Client: The target is the probable GTP-binding protein EngB: MEVHNVELQISAVRPDQYPEQGYPEIALVGRSNVGKSSLTNTLINRKSYARTSSQPGKTQTLNFYRVEDQLFFVDVPGYGYAKVSQKEREKWGKMIEKYITSRKELKGVISLVDARHEPTDDDITMYQYLRYYDIPVLVVATKSDKIARGKWNQHESKIKKALDFDGSSAFQMFSAQTKMGKEEVWKWIEDRMGE

The starting nanobody, numbered sequentially, is: QLQLVESGGGLVQAGGSLRLSCTASGFATGMGWFRQGPGKEREFVASITSYGLTIYYADSVKGRFTISRDNAKNTLYLQMNSLKSEDTAVYYCAATTAWGSLELYRESEYGYWGKGTRVTVSS

Modelled complex:
Amino acid sequence: MEVHNVELQISAVRPDQYPEQGYPEIALVGRSNVGKSSLTNTLINRKSYARTSSQPGKTQTLNFYRVEDQLFFVDVPGYGYAKVSQKEREKWGKMIEKYITSRKELKGVISLVDARHEPTDDDITMYQYLRYYDIPVLVVATKSDKIARGKWNQHESKIKKALDFDGSSAFQMFSAQTKMGKEEVWKWIEDRMGE
Amino acid sequence: QLQLVESGGGLVQAGGSLRLSCTASGFATGMGWFRQGPGKEREFVASITSYGLTIYYADSVKGRFTISRDNAKNTLYLQMNSLKSEDTAVYYCAATTAWGSLELYRESEYGYWGKGTRVTVSS
């Protein structure tokens, strides 16, 4: 998709705040600092429009970015920080579960992992959580430019094994720095939009 | 509301074995077992993340108890071997739906609790 127009339409904490346009939605999930905002900015041809959402003490929201009046990117707050209370981490979990189980506009989820490392417990839990609810998943391994090209297959295999990767899911190595994988991610998104 | 139902408690001779089960009504990111003996505070026993990458045991049960999950059945197990009179307690299943770094040995990590199942170890 060629992207010229993007707008943060709403930051939602409750379903009654979700957009009513009926556009397909693609959610992005991952650990804080995995490169979620960098992926988003690469996909929308921006340098710093989507921001890192890792500020402690801020209300955790779903951020709905309207793209070309055809699509929403739903930015989900990052997981994996222990700096918030157990109550806030449960509140986060309830918000996500309500969204993914009730929102028919949700067409798929991009689950980000860091290509340099094995998936964390949270990464594995997130992937399997999405599969438990039969949500289509693209796993994007970020920061692939930090890995020697000859080792990419090895890293991909380790990530897939750790996730207990479902053959119906998709996988893509990605670098925001080089834009490697951008077209492949857009292809997957566009296929999901037609569903 | 996530609901937890324990079963498998009972009377057992010292040195014997018992298996506890806990069925959850939905997805939990972590689950564990706690116990409360007569006149004592509730204490941690064992815990496991949803896919078993992280397992914790209290020192008092390490090597004798084994925690496991069957995710297809939403069921948590505690296999208790070499039971001692000190293991006599009400055993509680606990669960969290919280995300992030989980210190599953801490009671404060858990928002959902079963009613408990009684285990009595006779000498």

Consultant: All structures and binding effects here are computed, not measured.

Client: In the binder, S101 only grazes target R89, and G111 grazes target E90. Is S101N+G111S a predicted gain, loss or neutral change for binding?

Consultant: A large predicted gain, making this mutant the reference. N101 rests against target G80 and hydrogen-bonds to its backbone, while its own backbone bonds to target D122. S111 hydrogen-bonds to target Q86 and E90, and binder W99 and G100 gain backbone bonds to target R89. The added polar groups probably anchor this loop, though neither swap is isolated.

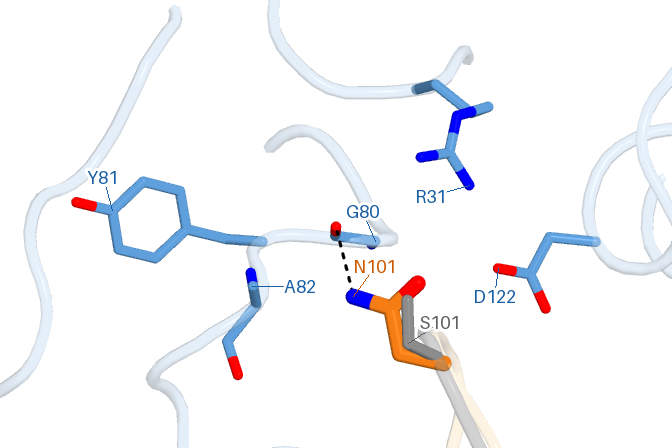
S101N beside target G80 and D122, with the old side chain gray, the new one orange and target residues blue. Dashes in these pictures mark polar contacts in a single prediction; a bond that most other predictions lack is treated as absent in the text.

Client: L102 lightly touches target R89, and S111 bonds to target Q86 and E90. Does L102G+S111D make a better or worse binder?

Consultant: A worse one, by prediction. D111 keeps the bond to target Q86 but puts a negative charge beside E90, a likely repulsion. G102 still makes little contact, and binder T54 loses its hydrogen bond to target D121.

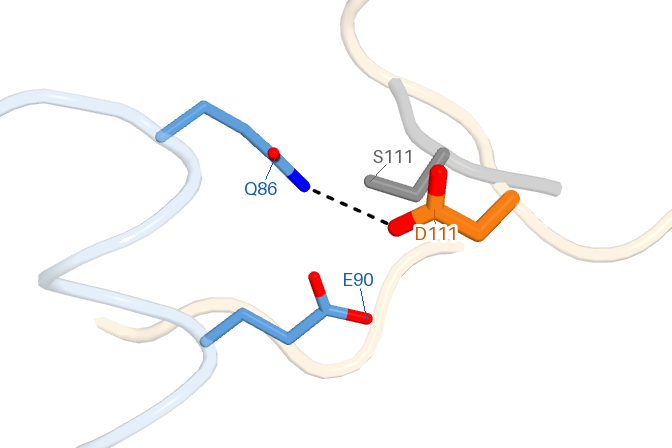
S111D with target Q86 and E90.

Client: L53 lies against target D121 and I124, T54 bonds to D121, and S111 has its two bonds. How does binding shift with L53R+T54S+S111D?

Consultant: Predicted binding shifts sharply downward. R53 adds a salt bridge to target E118 and S54 keeps the D121 bond, but D111 loses both hydrogen bonds and sits near target E90. That pairing of acids may outweigh the new bridge.

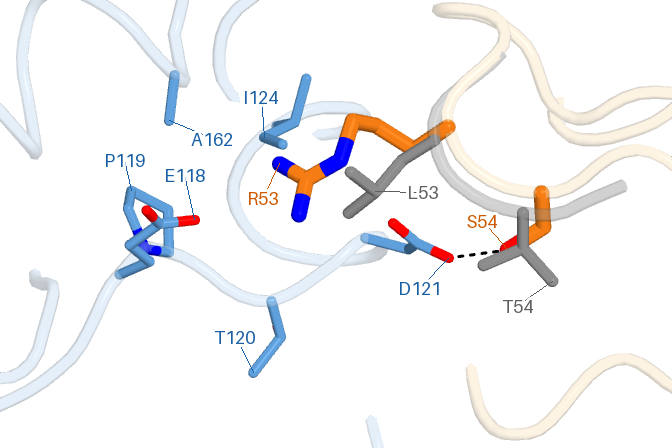
L53R+T54S with target E118, D121 and I124.

Client: If we change those same contacts with L53R+T54S+S111G, do we lose affinity?

Consultant: Yes, predicted affinity falls. R53 again bridges to target E118 and S54 bonds to target D121, while G111 has no lasting contact. Only position 111 differs from the previous mutant, so the milder loss suggests that an acid there costs more than having no side chain.

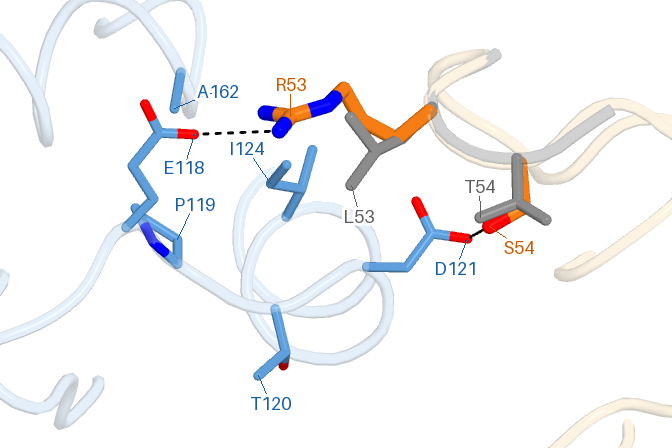
L53R+T54S near target E118 through D121.

Client: Y51 leans on target Q128, L53 on target D121 and I124, and E103 has no stable partner. How does Y51S+L53G+E103Q compare with the reference?

Consultant: It is predicted to outperform the reference, and replaces it. S51 hydrogen-bonds to target D121 and fits against I124, while G53 hardly reaches the target and Q103 stays unengaged. Binder F27 and S50 gain contacts with target Q128, though S111 loses its bond to target Q86. Smaller side chains may let this loop settle differently.

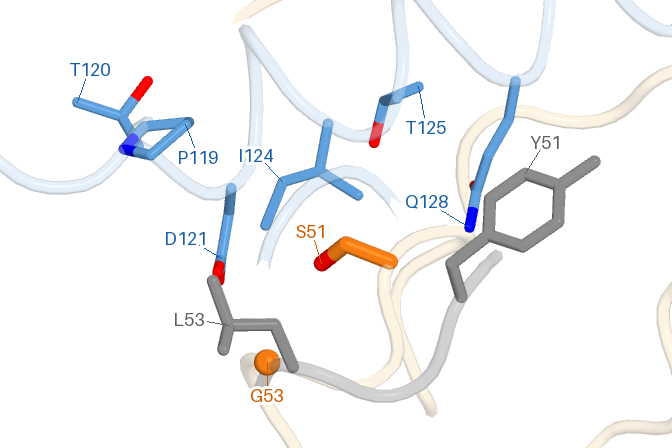
Y51S+L53G with target D121, I124 and Q128.

Client: A98 sits against target R89 and E90, and N101 now only brushes target A82, R89 and D122. True or false: A98S+N101S favors binding.

Consultant: False; it is predicted to disfavor binding. Both serines make only faint contact. Binder W99 and G100 lose backbone bonds to target R89, as does E109 to target Q86, suggesting that the whole loop sits less well.

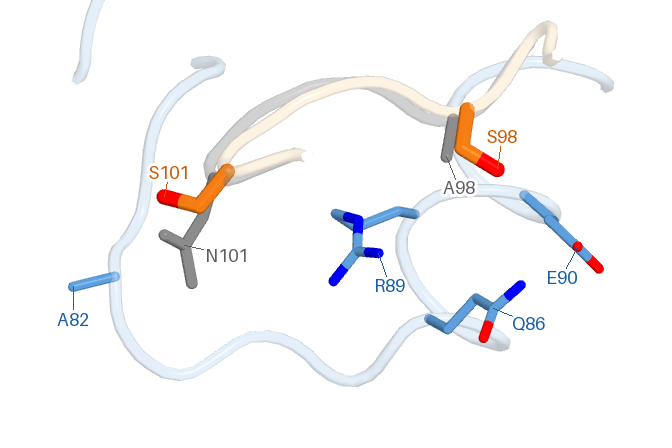
A98S+N101S with target A82, R89 and E90.

Client: F27 contacts target T125, Q128, Y129 and Y132. W99 nestles among target W92, T125, M126 and Y129, with a backbone bond to R89. Is F27Y+W99D a gain, a loss or neutral?

Consultant: A large predicted loss. The binder cannot be placed reliably, so its new contacts are unknown. Putting a small acid in a largely hydrophobic pocket is the likely cause, although F27Y may contribute.

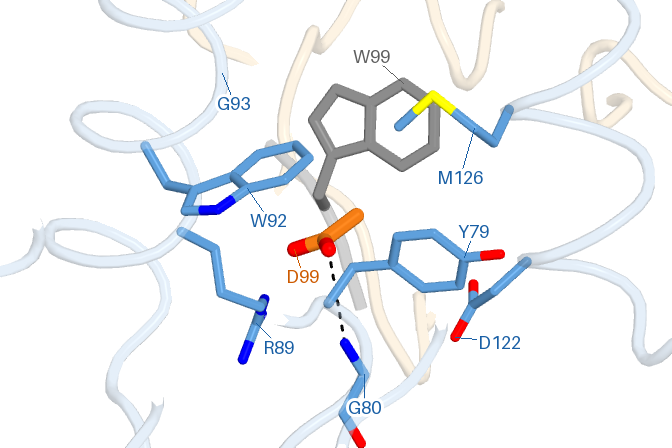
W99D with target R89, W92 and M126.

Client: G53 skims target D121, W99 fills that pocket, and S111 bonds to target E90. Is the binder better or worse with G53Y+W99F+S111Y?

Consultant: Far worse, as modelled. F99 still meets target W92, T125 and M126, but loses Y129 and the R89 backbone bond. Y53 rests on target D121, and Y111 touches target E90 without bonding. A smaller ring probably fills the pocket less well, but the three swaps cannot be separated.

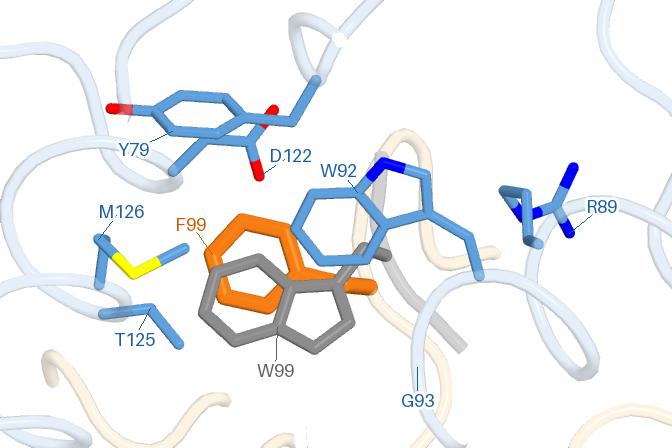
W99F with target W92, T125 and M126.

Client: G26 is just within reach of target Y132. E109 has a salt bridge to target R89 and a backbone bond to Q86. How does binding shift, if at all, with G26S+E109S?

Consultant: It shifts downward in the prediction. S26 stays peripheral, and S109 keeps the backbone bond but loses the bridge. Binder W99 and G100 also lose their bonds to target R89, so the glutamate may help hold that arginine in place.

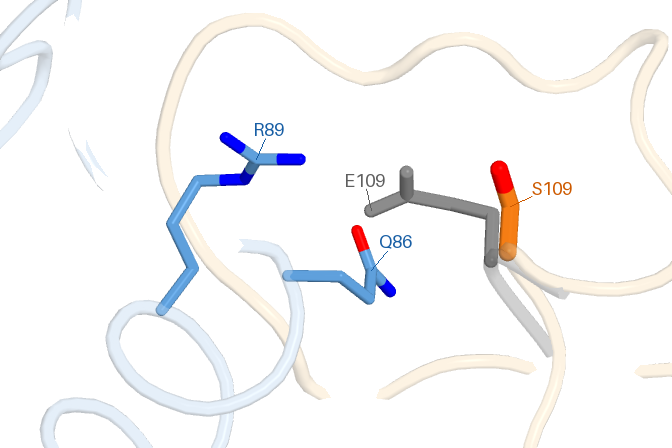
E109S with target Q86 and R89.

Client: T97 grazes target R89, E90 and G93, while A98 lies against the first two. Does T97R+A98Q cost us affinity?

Consultant: Yes, computed affinity falls. Binder R97 forms a salt bridge with target E97, and Q98 hydrogen-bonds to target R89, but binder W99, G100 and E109 lose their backbone bonds. The longer side chains may win their contacts by displacing the loop.

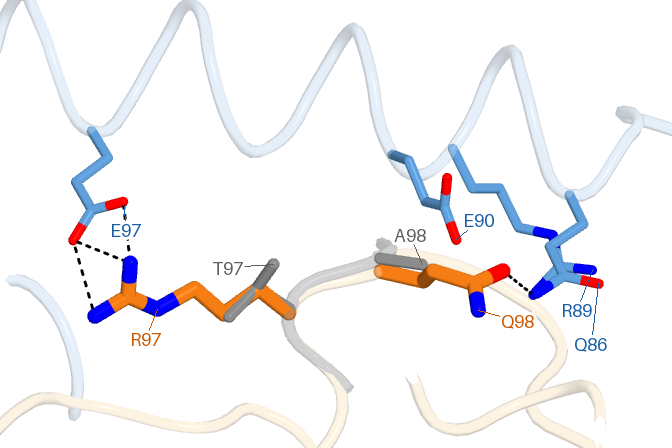
T97R+A98Q with target Q86, R89, E90 and E97.

Client: The G100 backbone bonds to target R89, and E109 holds target Q86 and R89. How does G100E+E109F compare with the reference?

Consultant: Its predicted affinity falls far short. E100 bonds to the backbone of target G80 and Y81 but approaches the negative D122. F109 rests on target Q86, giving up both polar links. Repulsion and the missing salt bridge probably both matter.

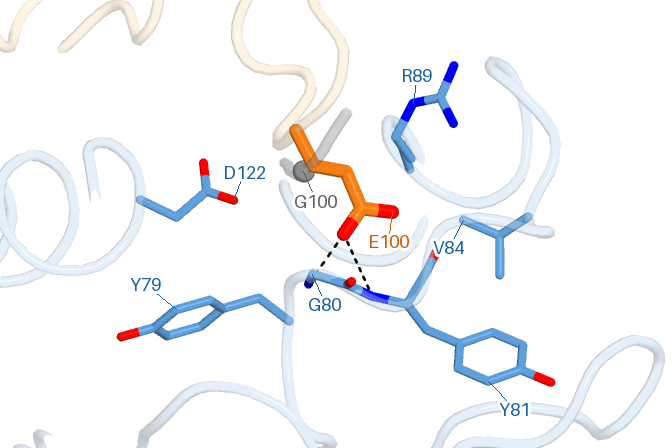
G100E with target G80, Y81, R89 and D122.

Client: A98 contacts target R89 and E90, and L102 only brushes R89. True or false: A98S+L102P would favor binding.

Consultant: False; weaker binding is expected. S98 hydrogen-bonds to target Q86 and the E90 backbone, and P102 remains marginal. The W99 backbone still bonds to target R89, but no longer to its backbone. Loop geometry may be responsible, though the contacts do not clearly explain the loss.

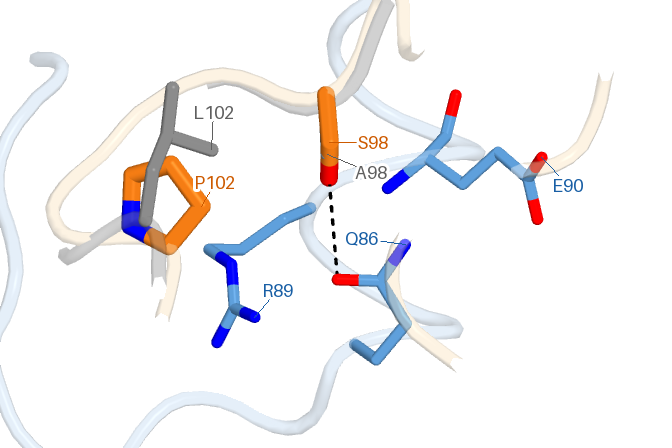
A98S+L102P with target Q86, R89 and E90.

Client: S50 hydrogen-bonds to target Q128, and G53 scarcely meets target D121. Would you label S50Y+G53R a gain, a loss or neutral?

Consultant: A predicted gain, and this mutant becomes the reference. Y50 lies against target Q128, and R53 against target D121 and I124. Binder T49 settles onto D121, and N101 regains its bonds to target G80 and D122. Broader coverage of this helix may outweigh contacts lost by binder F27 and T29. R53 also appears in two losing mutants, so arginine there is no guarantee.

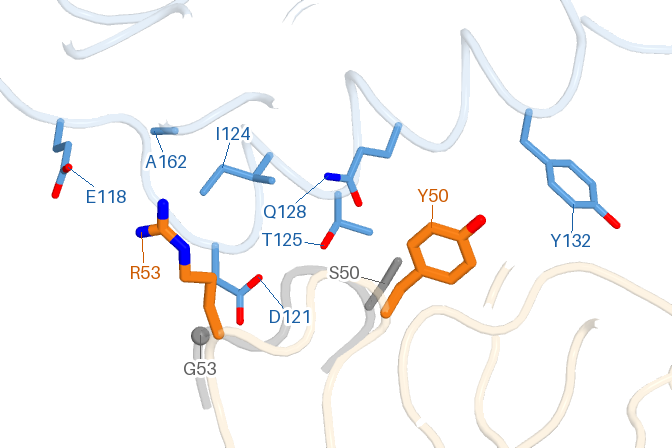
S50Y+G53R with target D121, I124 and Q128.

Client: T49 and S51 hydrogen-bond to target D121, and R53 rests on it and target I124. Does T49N+S51N+R53E give a better or worse binder?

Consultant: A worse one in the model. N49 and E53 hardly reach target D121, N51 keeps only target I124, and binder N101 loses its bonds. The target's aspartate seems to prefer short hydroxyl side chains, and an acid is unlikely to suit it.

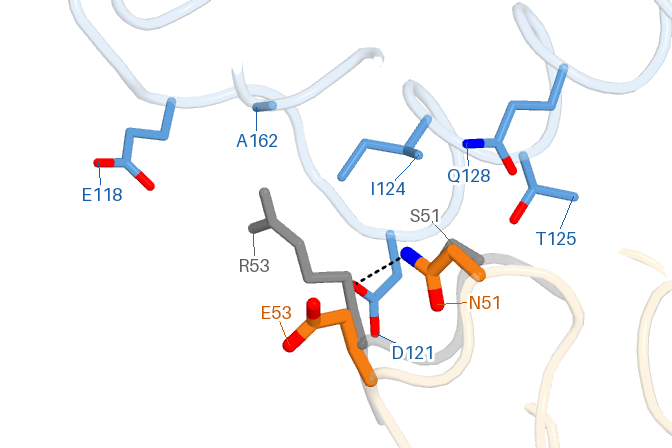
S51N+R53E with target E118, D121 and I124.

Client: Y50 covers target Q128, R53 covers target D121 and I124, and N101 bonds to target G80 and D122. Which way does binding shift with Y50S+R53G+N101G?

Consultant: Downward, by prediction. S50 recovers its bonds to target Q128, but G53 and G101 make little contact, and binder T49 lets go of target D121. The loss plausibly reflects both undoing the previous gain and removing the asparagine.

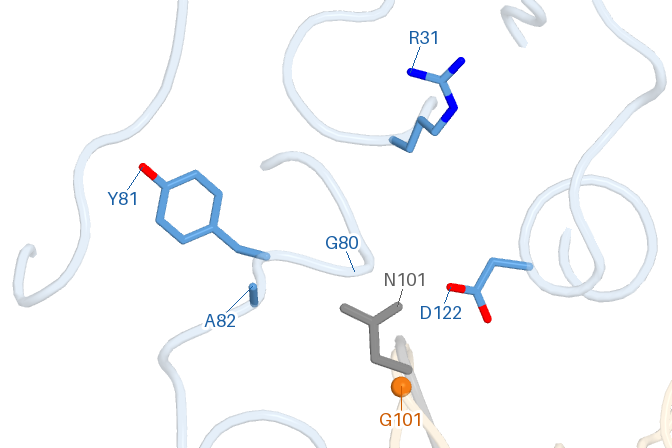
N101G with target G80, A82 and D122.

Client: Which design is best overall?

Consultant: The one carrying S50Y+Y51S+L53R+S101N+E103Q+G111S relative to the start. It has a confidently modelled interface and is predicted to bind far better than the starting nanobody.

Its sequence is: QLQLVESGGGLVQAGGSLRLSCTASGFATGMGWFRQGPGKEREFVASITYSGRTIYYADSVKGRFTISRDNAKNTLYLQMNSLKSEDTAVYYCAATTAWGNLQLYRESEYSYWGKGTRVTVSS

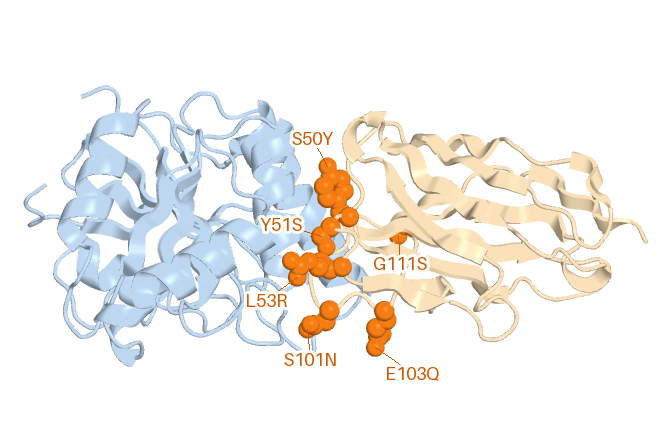
The whole final complex, with the target pale blue, the binder pale orange and side chains that differ from the start as orange spheres.

Client: What does this target want from a binder?

Consultant: The predictions favor an aromatic core, with tryptophan at binder position 99 against target W92, T125, M126 and Y129, and F27 against target T125, Y129 and Y132. Around it they favor compact A98 and G100, asparagine at 101 for the target G80 backbone, glutamate at 109 for target R89, and serine at 111 for target Q86 and E90. Target D121 suits the small hydroxyl residues at binder 49, 51 and 54, with binder Y50 and R53 together covering target Q128 and I124.

They disfavor acids near target E90, D121 or D122, a smaller residue at 99, and bulk at 97 and 98 that trades backbone bonds for side-chain contacts. Because the swaps come in groups, these preferences for individual positions remain inferences.